The target was a transcription regulator from Lactiplantibacillus.

Target sequence: MAATTPVFDDFLNNYAAVLRYLNDRITAPLNTYHLTFDTFLIMHEIQTSHEPLLLMDIANSHHVSRSAISRQISILLKYDYVYQVSNPNDRRQKSLLLTKRGQEVDQALITTIQQTLGEWTQQLGKRRINNLLSLLNDFTQQIIEPTYTKSSPAPKDH

Starting minibinder sequence: MKEKDKEAVLKRYLKIIKEAFKKPKNKRESGFTSDGKFKTHIKIFDLGKGLIIVQLAIYKKNKNGYLEYADNATLESEKAAEKALKKMLKDAK

Backbone model:
Amino acid sequence: MAATTPVFDDFLNNYAAVLRYLNDRITAPLNTYHLTFDTFLIMHEIQTSHEPLLLMDIANSHHVSRSAISRQISILLKYDYVYQVSNPNDRRQKSLLLTKRGQEVDQALITTIQQTLGEWTQQLGKRRINNLLSLLNDFTQQIIEPTYTKSSPAPKDH
Amino acid sequence: MKEKDKEAVLKRYLKIIKEAFKKPKNKRESGFTSDGKFKTHIKIFDLGKGLIIVQLAIYKKNKNGYLEYADNATLESEKAAEKALKKMLKDAK
Repeated sequence: MAATTPVFDDFLNNYAAVLRYLNDRITAPLNTYHLTFDTFLIMHEIQTSHEPLLLMDIANSHHVSRSAISRQISILLKYDYVYQVSNPNDRRQKSLLLTKRGQEVDQALITTIQQTLGEWTQQLGKRRINNLLSLLNDFTQQIIEPTYTKSSPAPKDH
Repeated sequence: MKEKDKEAVLKRYLKIIKEAFKKPKNKRESGFTSDGKFKTHIKIFDLGKGLIIVQLAIYKKNKNGYLEYADNATLESEKAAEKALKKMLKDAK
């Protein structure tokens, strides 16, 4: 019988509760559009970028291999959320843009997520939500992001 | 959308479109109307060798204050972009 601590038990229980909640409120709505959170993030990056994005730009920003991002972009192409425009200076370079439908879906999902965050703010208060977001940012900057830079040059994954 | 806001957006975005086809470079600009009920957006993508993509969008706030698309268009010529801009602003409600 494995021994555990109160910190471990609290983490496990709360993590499980948060995952179930987010699945019901965010992931499940994405699935109605045939999207995962990762494909949604790709769509949103294309929509918000100041520059025309190439497949490799997205692979780099998402810290994944070209083949991994290519499969996710294929899903977006299949559902007519994105399309490609060949670069006249280099026909191998194709810029990714959202279709009219892709832009509408991106905004609808953004609105859904913003409404969910608004409900949290209403129930917990702005100060507590800002504290939560600040801790998530600290976790991202101090724990997650260093894992991407410590492995250079790592072999590419497939 | 108020007529003064339509006139202001039309004037500003027509200038952006004309400049993009004379001196191509990537650009984006957005802004809320004076009453805060609409947001307009323009993106210019310069892909080189005269290929310019213009994306136009109008958003409207819903009852909860969050933005939803009212209209959008993607155009590849100056005339098409100007025509689409005028139509989208005319149709904005």

All structures and changes in binding described here were computed, not measured.

## Candidate 1: Y66E

Binder Y66, on strand 4, lay against target T111, Q114 and Q115 and hydrogen-bonded to the Q114 backbone. Y66E was predicted to be an affinity-reducing change, so the start remained the running best. The variant could not be placed reliably; glutamate probably lacked the broad face that tyrosine laid on this helix.

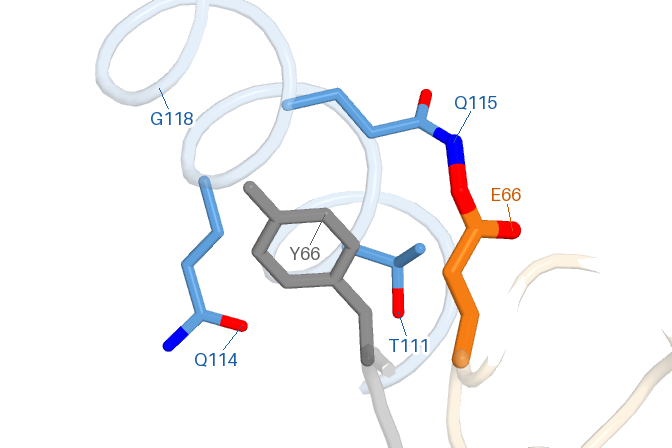
Y66E beside target T111, Q114 and Q115, with the old side chain gray, the new one orange and target residues blue. Here and below, any dashes link polar atoms that lie close in one sampled model; the text follows the consensus of the predictions, so the two can differ.

## Candidate 2: Y66Q

Y66Q put a neutral amide in place of the same helix-facing ring. The modelled association seemed to deteriorate, and again no dependable pose emerged. Since glutamine is uncharged, the missing ring was a likelier common cause than glutamate's charge.

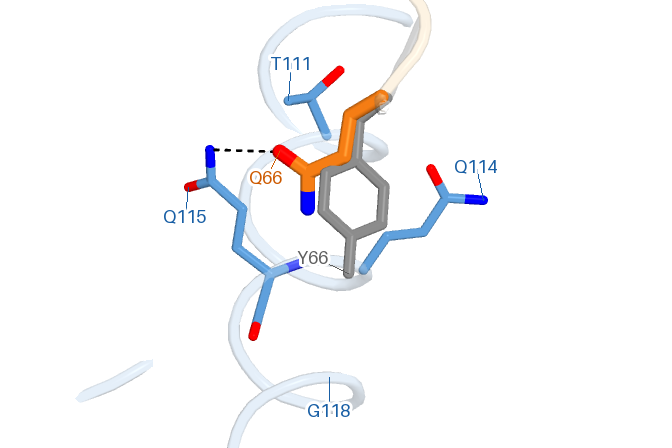
Y66Q beside target T111, Q114 and Q115.

## Candidate 3: N72R

N72R replaced a strand 4 asparagine that rested on target K100 and hydrogen-bonded to it through the binder backbone. The predicted binding call was a loss. The new geometry was uncertain, but a long cation beside that lysine may have been repelled.

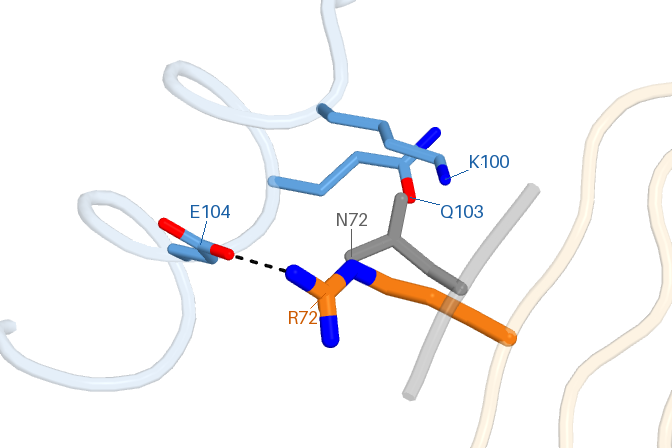
N72R near target K100, Q103 and E104.

## Candidate 4: N64D

Binder N64 sat in a loop and only grazed target Q115. N64D was roughly neutral for predicted affinity and was not kept. Aspartate grazed the same residue, suggesting a position too peripheral to matter much. Elsewhere, binder R28 gained packing against target T48, while binder Y69 lost its hydrogen bond to target Q47.

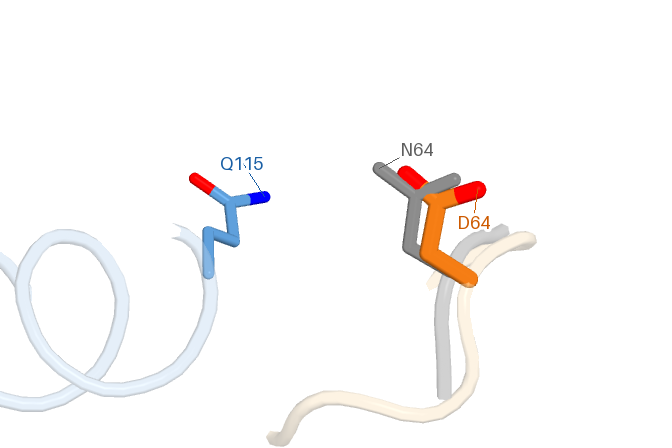
N64D near target Q115.

## Candidate 5: Y69R

On strand 4, binder Y69 hydrogen-bonded to target Q47 and Q103 and leaned on Q103, E104 and Q107. Y69R came out as an affinity-reducing change in the prediction. No trustworthy pose was found; perhaps the long, flexible cation fitted this helical surface poorly despite the nearby glutamate.

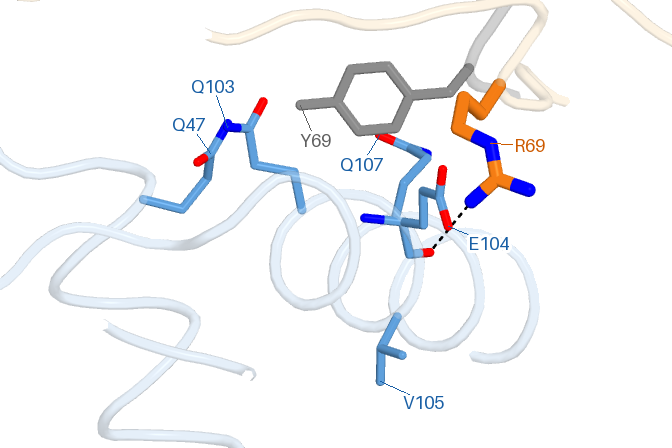
Y69R among target Q47, Q103, E104 and Q107.

## Candidate 6: I53S

Binder I53, on strand 3, made a hydrophobic contact with target L97. With I53S, the computed association appeared to weaken. The binder's placement was unresolved, but a small, polar serine would probably have left that leucine poorly covered.

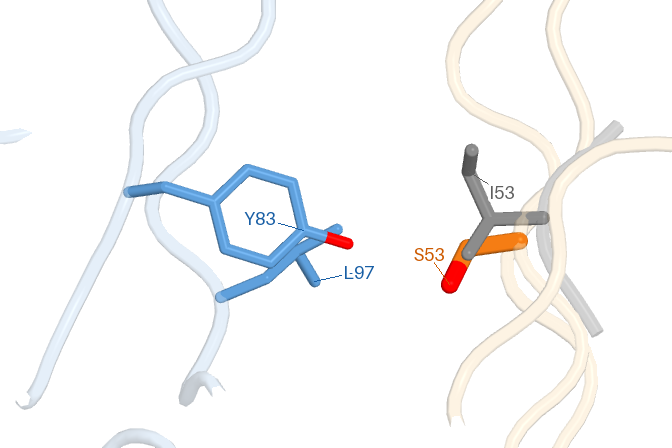
I53S beside target Y83 and L97.

## Candidate 7: Q55L/N72W

Q55L/N72W changed a strand 3 glutamine that skimmed target L97, L98 and Q103, along with the asparagine against target K100. The prediction for binding was a loss, with no reliable pose. Both replacements traded an amide for a hydrophobic group near polar target atoms, and either could have been responsible.

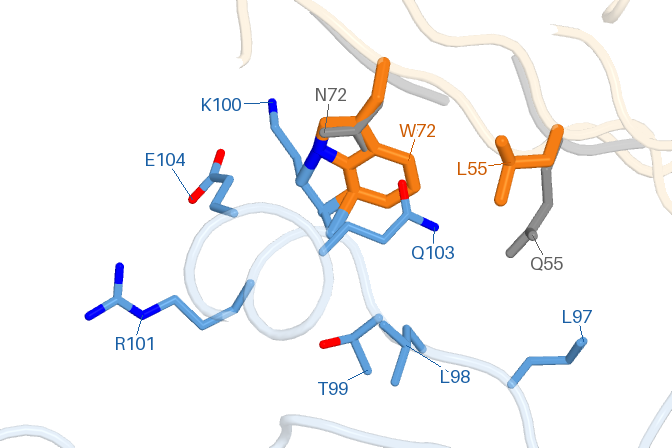
Q55L/N72W with target L97, L98, K100 and Q103.

## Candidate 8: N26S/N72Q

N26S/N72Q shortened a loop residue that hydrogen-bonded to target E51 and lengthened the amide beside target K100. The pair reduced predicted affinity and left the complex ill-defined. Serine may have fallen short or glutamine fitted badly, but their effects could not be separated.

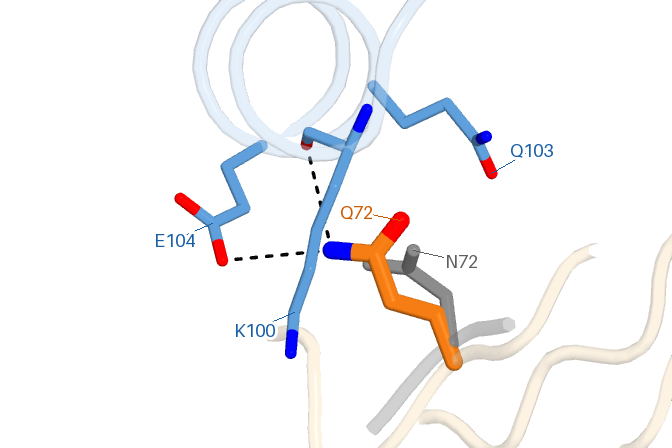
N72Q near target K100, Q103 and E104.

## Candidate 9: I53W

I53W put a bulky indole where isoleucine met target L97. This was computed to be an affinity-reducing replacement, and it gave no convincing pose. Taken with serine, it suggested that this site preferred a hydrophobic group of moderate size.

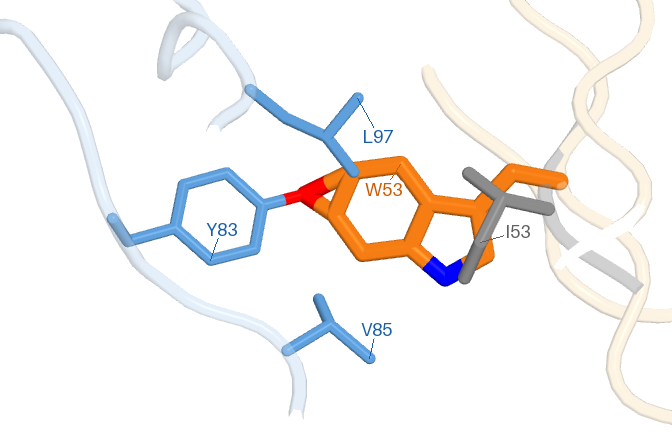
I53W beside target Y83, V85 and L97.

## Candidate 10: L47F

Binder L47, on strand 2, nestled against target P52 and V85. With L47F, the modelled association seemed to improve, and this candidate became the running best. Phenylalanine kept those partners and reached target S95, probably filling the patch more completely.

Hydrogen bonds also appeared from binder K43, K49 and Q55 to target Q47, N89 and the L98 backbone, respectively, while binder Y69 lost its bond to target Q47. Some of the benefit may therefore have come from the interface resettling.

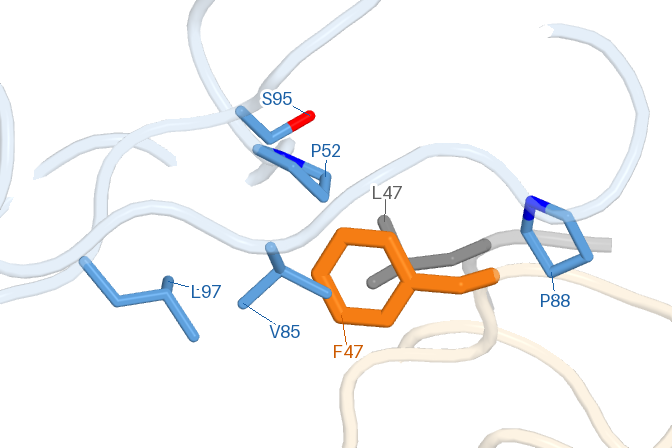
L47F against target P52, V85 and S95.

## Candidate 11: R28A/E68I

Binder R28, on strand 1, lay against target H50 and hydrogen-bonded to the backbone of Q47, T48 and S49; binder E68, on strand 4, brushed target Q107 and T111. The predicted binding call for R28A/E68I was a gain, and both joined L47F in the running best.

Alanine retained only the contact with target H50, and isoleucine stayed marginal. Binder K43 traded a hydrogen bond to target Q47 for one to the S49 backbone, while binder N26 and Q55 lost their bonds to target E51 and L98. These contacts did not explain the gain, and neither replacement could be credited alone.

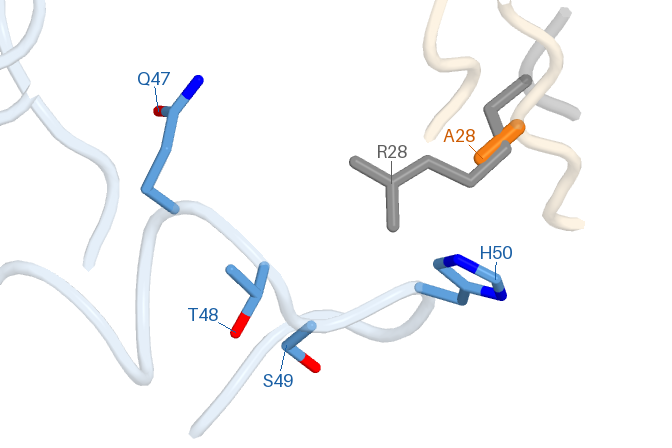
R28A beside target Q47, T48, S49 and H50.

## Candidate 12: Q55V

In the running best, binder Q55 only skimmed target L97, L98 and Q103. Q55V sharply reduced predicted affinity. Valine kept just a glancing contact with target Q103, a small change for so large an effect. Glutamine's reach and polarity may have mattered, since it had bonded to the target L98 backbone in an earlier model.

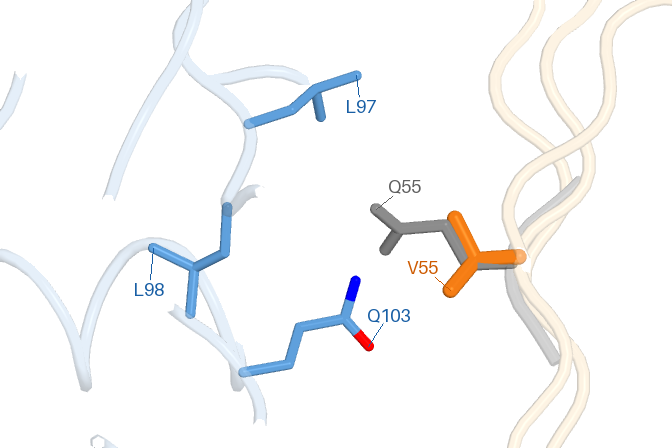
Q55V near target L97, L98 and Q103.

## Candidate 13: Y69T

By now, binder Y69 hydrogen-bonded to target K100 and E104 and rested on the latter. Y69T was predicted to be a strongly affinity-enhancing change and was carried forward. Threonine kept the packing against target E104 without the hydrogen bonds, so contacts alone did not account for the result. A compact, β-branched residue may have suited the strand and fitted against the helix more easily than tyrosine or arginine.

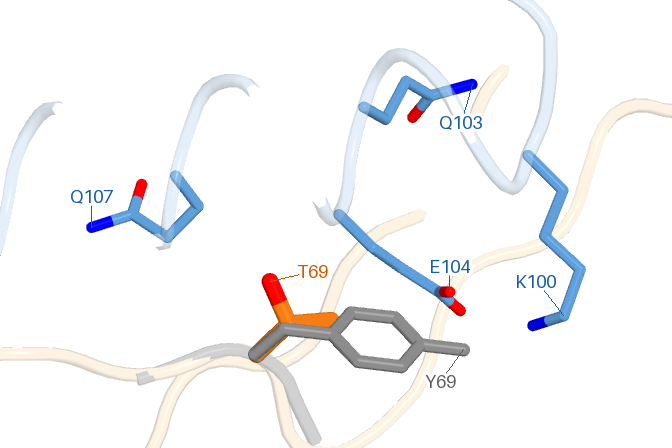
Y69T among target K100, Q103, E104 and Q107.

## Candidate 14: F47W

F47W enlarged the ring covering target P52, V85 and S95. The modelled association seemed to deteriorate markedly. Tryptophan kept target P52 and S95 and reached L54, N87 and P88, but left V85, and binder K49 lost its packing against target P88. The indole was probably too large for the patch that phenylalanine filled, even though it touched more of the target.

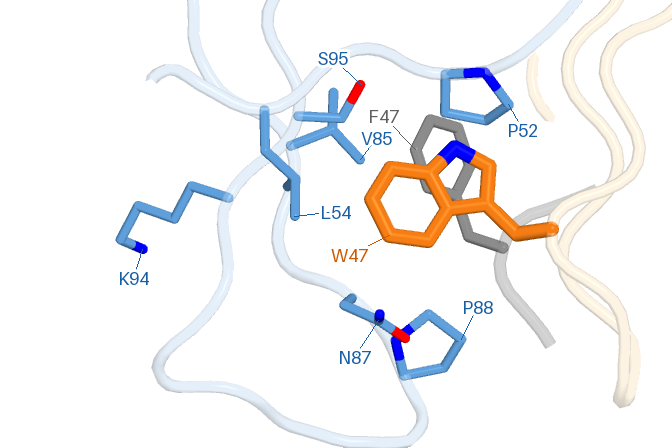
F47W among target P52, L54, V85, N87, P88 and S95.

## Candidate 15: A28G/Y66N

Binder A28 touched target H50, and binder Y66 lay across target Q114 and Q115. For A28G/Y66N, the computed binding call was a loss. Glycine made no lasting contact, and asparagine met target T111 instead of the glutamines. Lost packing at either site could have contributed.

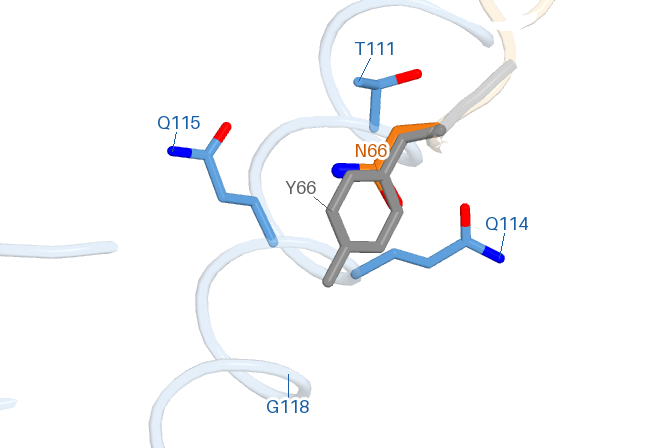
Y66N beside target T111, Q114 and Q115.

## Candidate 16: Y66S

Y66S, on its own, replaced the tyrosine over target Q114 and Q115. It greatly reduced predicted affinity. Like asparagine, serine settled against target T111 alone, supporting the idea that small polar groups could not stand in for the ring.

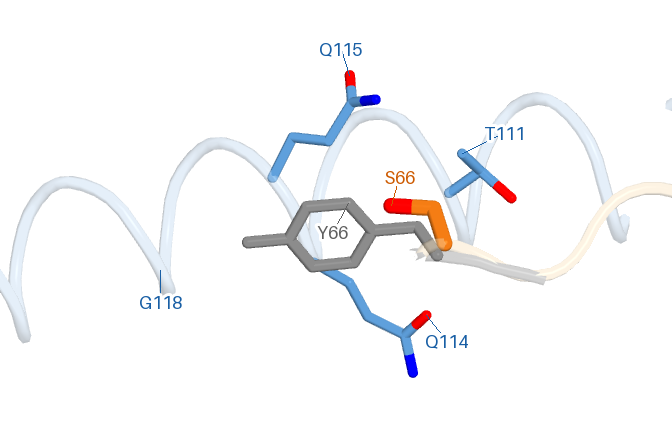
Y66S beside target T111, Q114 and Q115.

## Candidate 17: F45M/D71E

Binder F45, on strand 2, covered target E51, P52 and L97, while binder D71, on strand 4, formed a salt bridge with target K100. F45M/D71E was a strongly affinity-reducing change in the prediction. Methionine kept target P52 and L97 but lost E51, and glutamate held no stable contact despite retaining the charge. Ring shape, carboxylate position or both may have mattered.

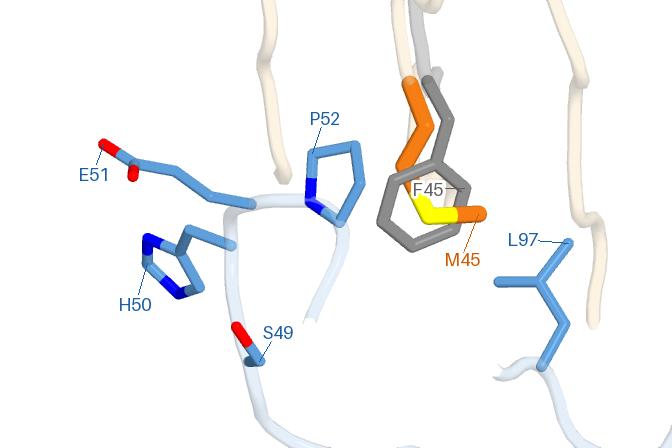
F45M against target E51, P52 and L97.

## Candidate 18: L67K

Binder L67, on strand 4, hydrogen-bonded through its backbone to target Q107 and T111. With L67K, the computed association appeared to weaken severely, and no reliable pose was obtained. Lysine offers the same backbone groups, so leucine's side chain may have helped hold the strand in position.

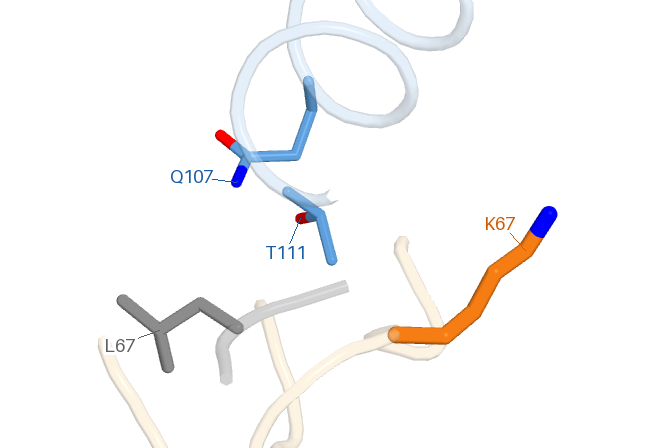
L67K laid onto the earlier design's pose, near target Q107 and T111.

## What this target wants

The best design carried R28A/L47F/E68I/Y69T and was predicted to bind far better than the start.

Final sequence: MKEKDKEAVLKRYLKIIKEAFKKPKNKAESGFTSDGKFKTHIKIFDFGKGLIIVQLAIYKKNKNGYLITADNATLESEKAAEKALKKMLKDAK

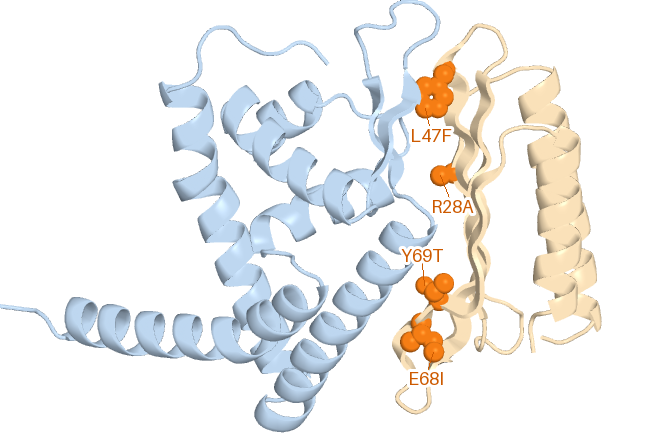
The final complex, with the target pale blue, the binder pale orange and side chains that differ from the start as orange spheres.

The predictions favored closely fitted hydrophobic groups over target P52, V85 and L97: phenylalanines at binder positions 45 and 47, and isoleucine at 53. Beside them, binder K49 and L51 covered target P88, and binder A28 met target H50.

Along the target helix from K100 to Q115, they favored an aromatic ring at binder position 66, leucine at 67 and compact threonine at 69. The short polar residues D71 and N72 of the binder engaged target K100, and binder Q55 hydrogen-bonded to the target L98 backbone in the final model. The preferences at binder positions 28, 45, 68 and 71 were less certain, resting on paired replacements.

On the binder, the predictions argued against tryptophan at 47 or 53, serine at 53, valine at 55, nonaromatic polar residues at 66, and long cations at 67, 69 or 72. Overall, side-chain size and shape seemed a better guide to predicted affinity than extra contacts.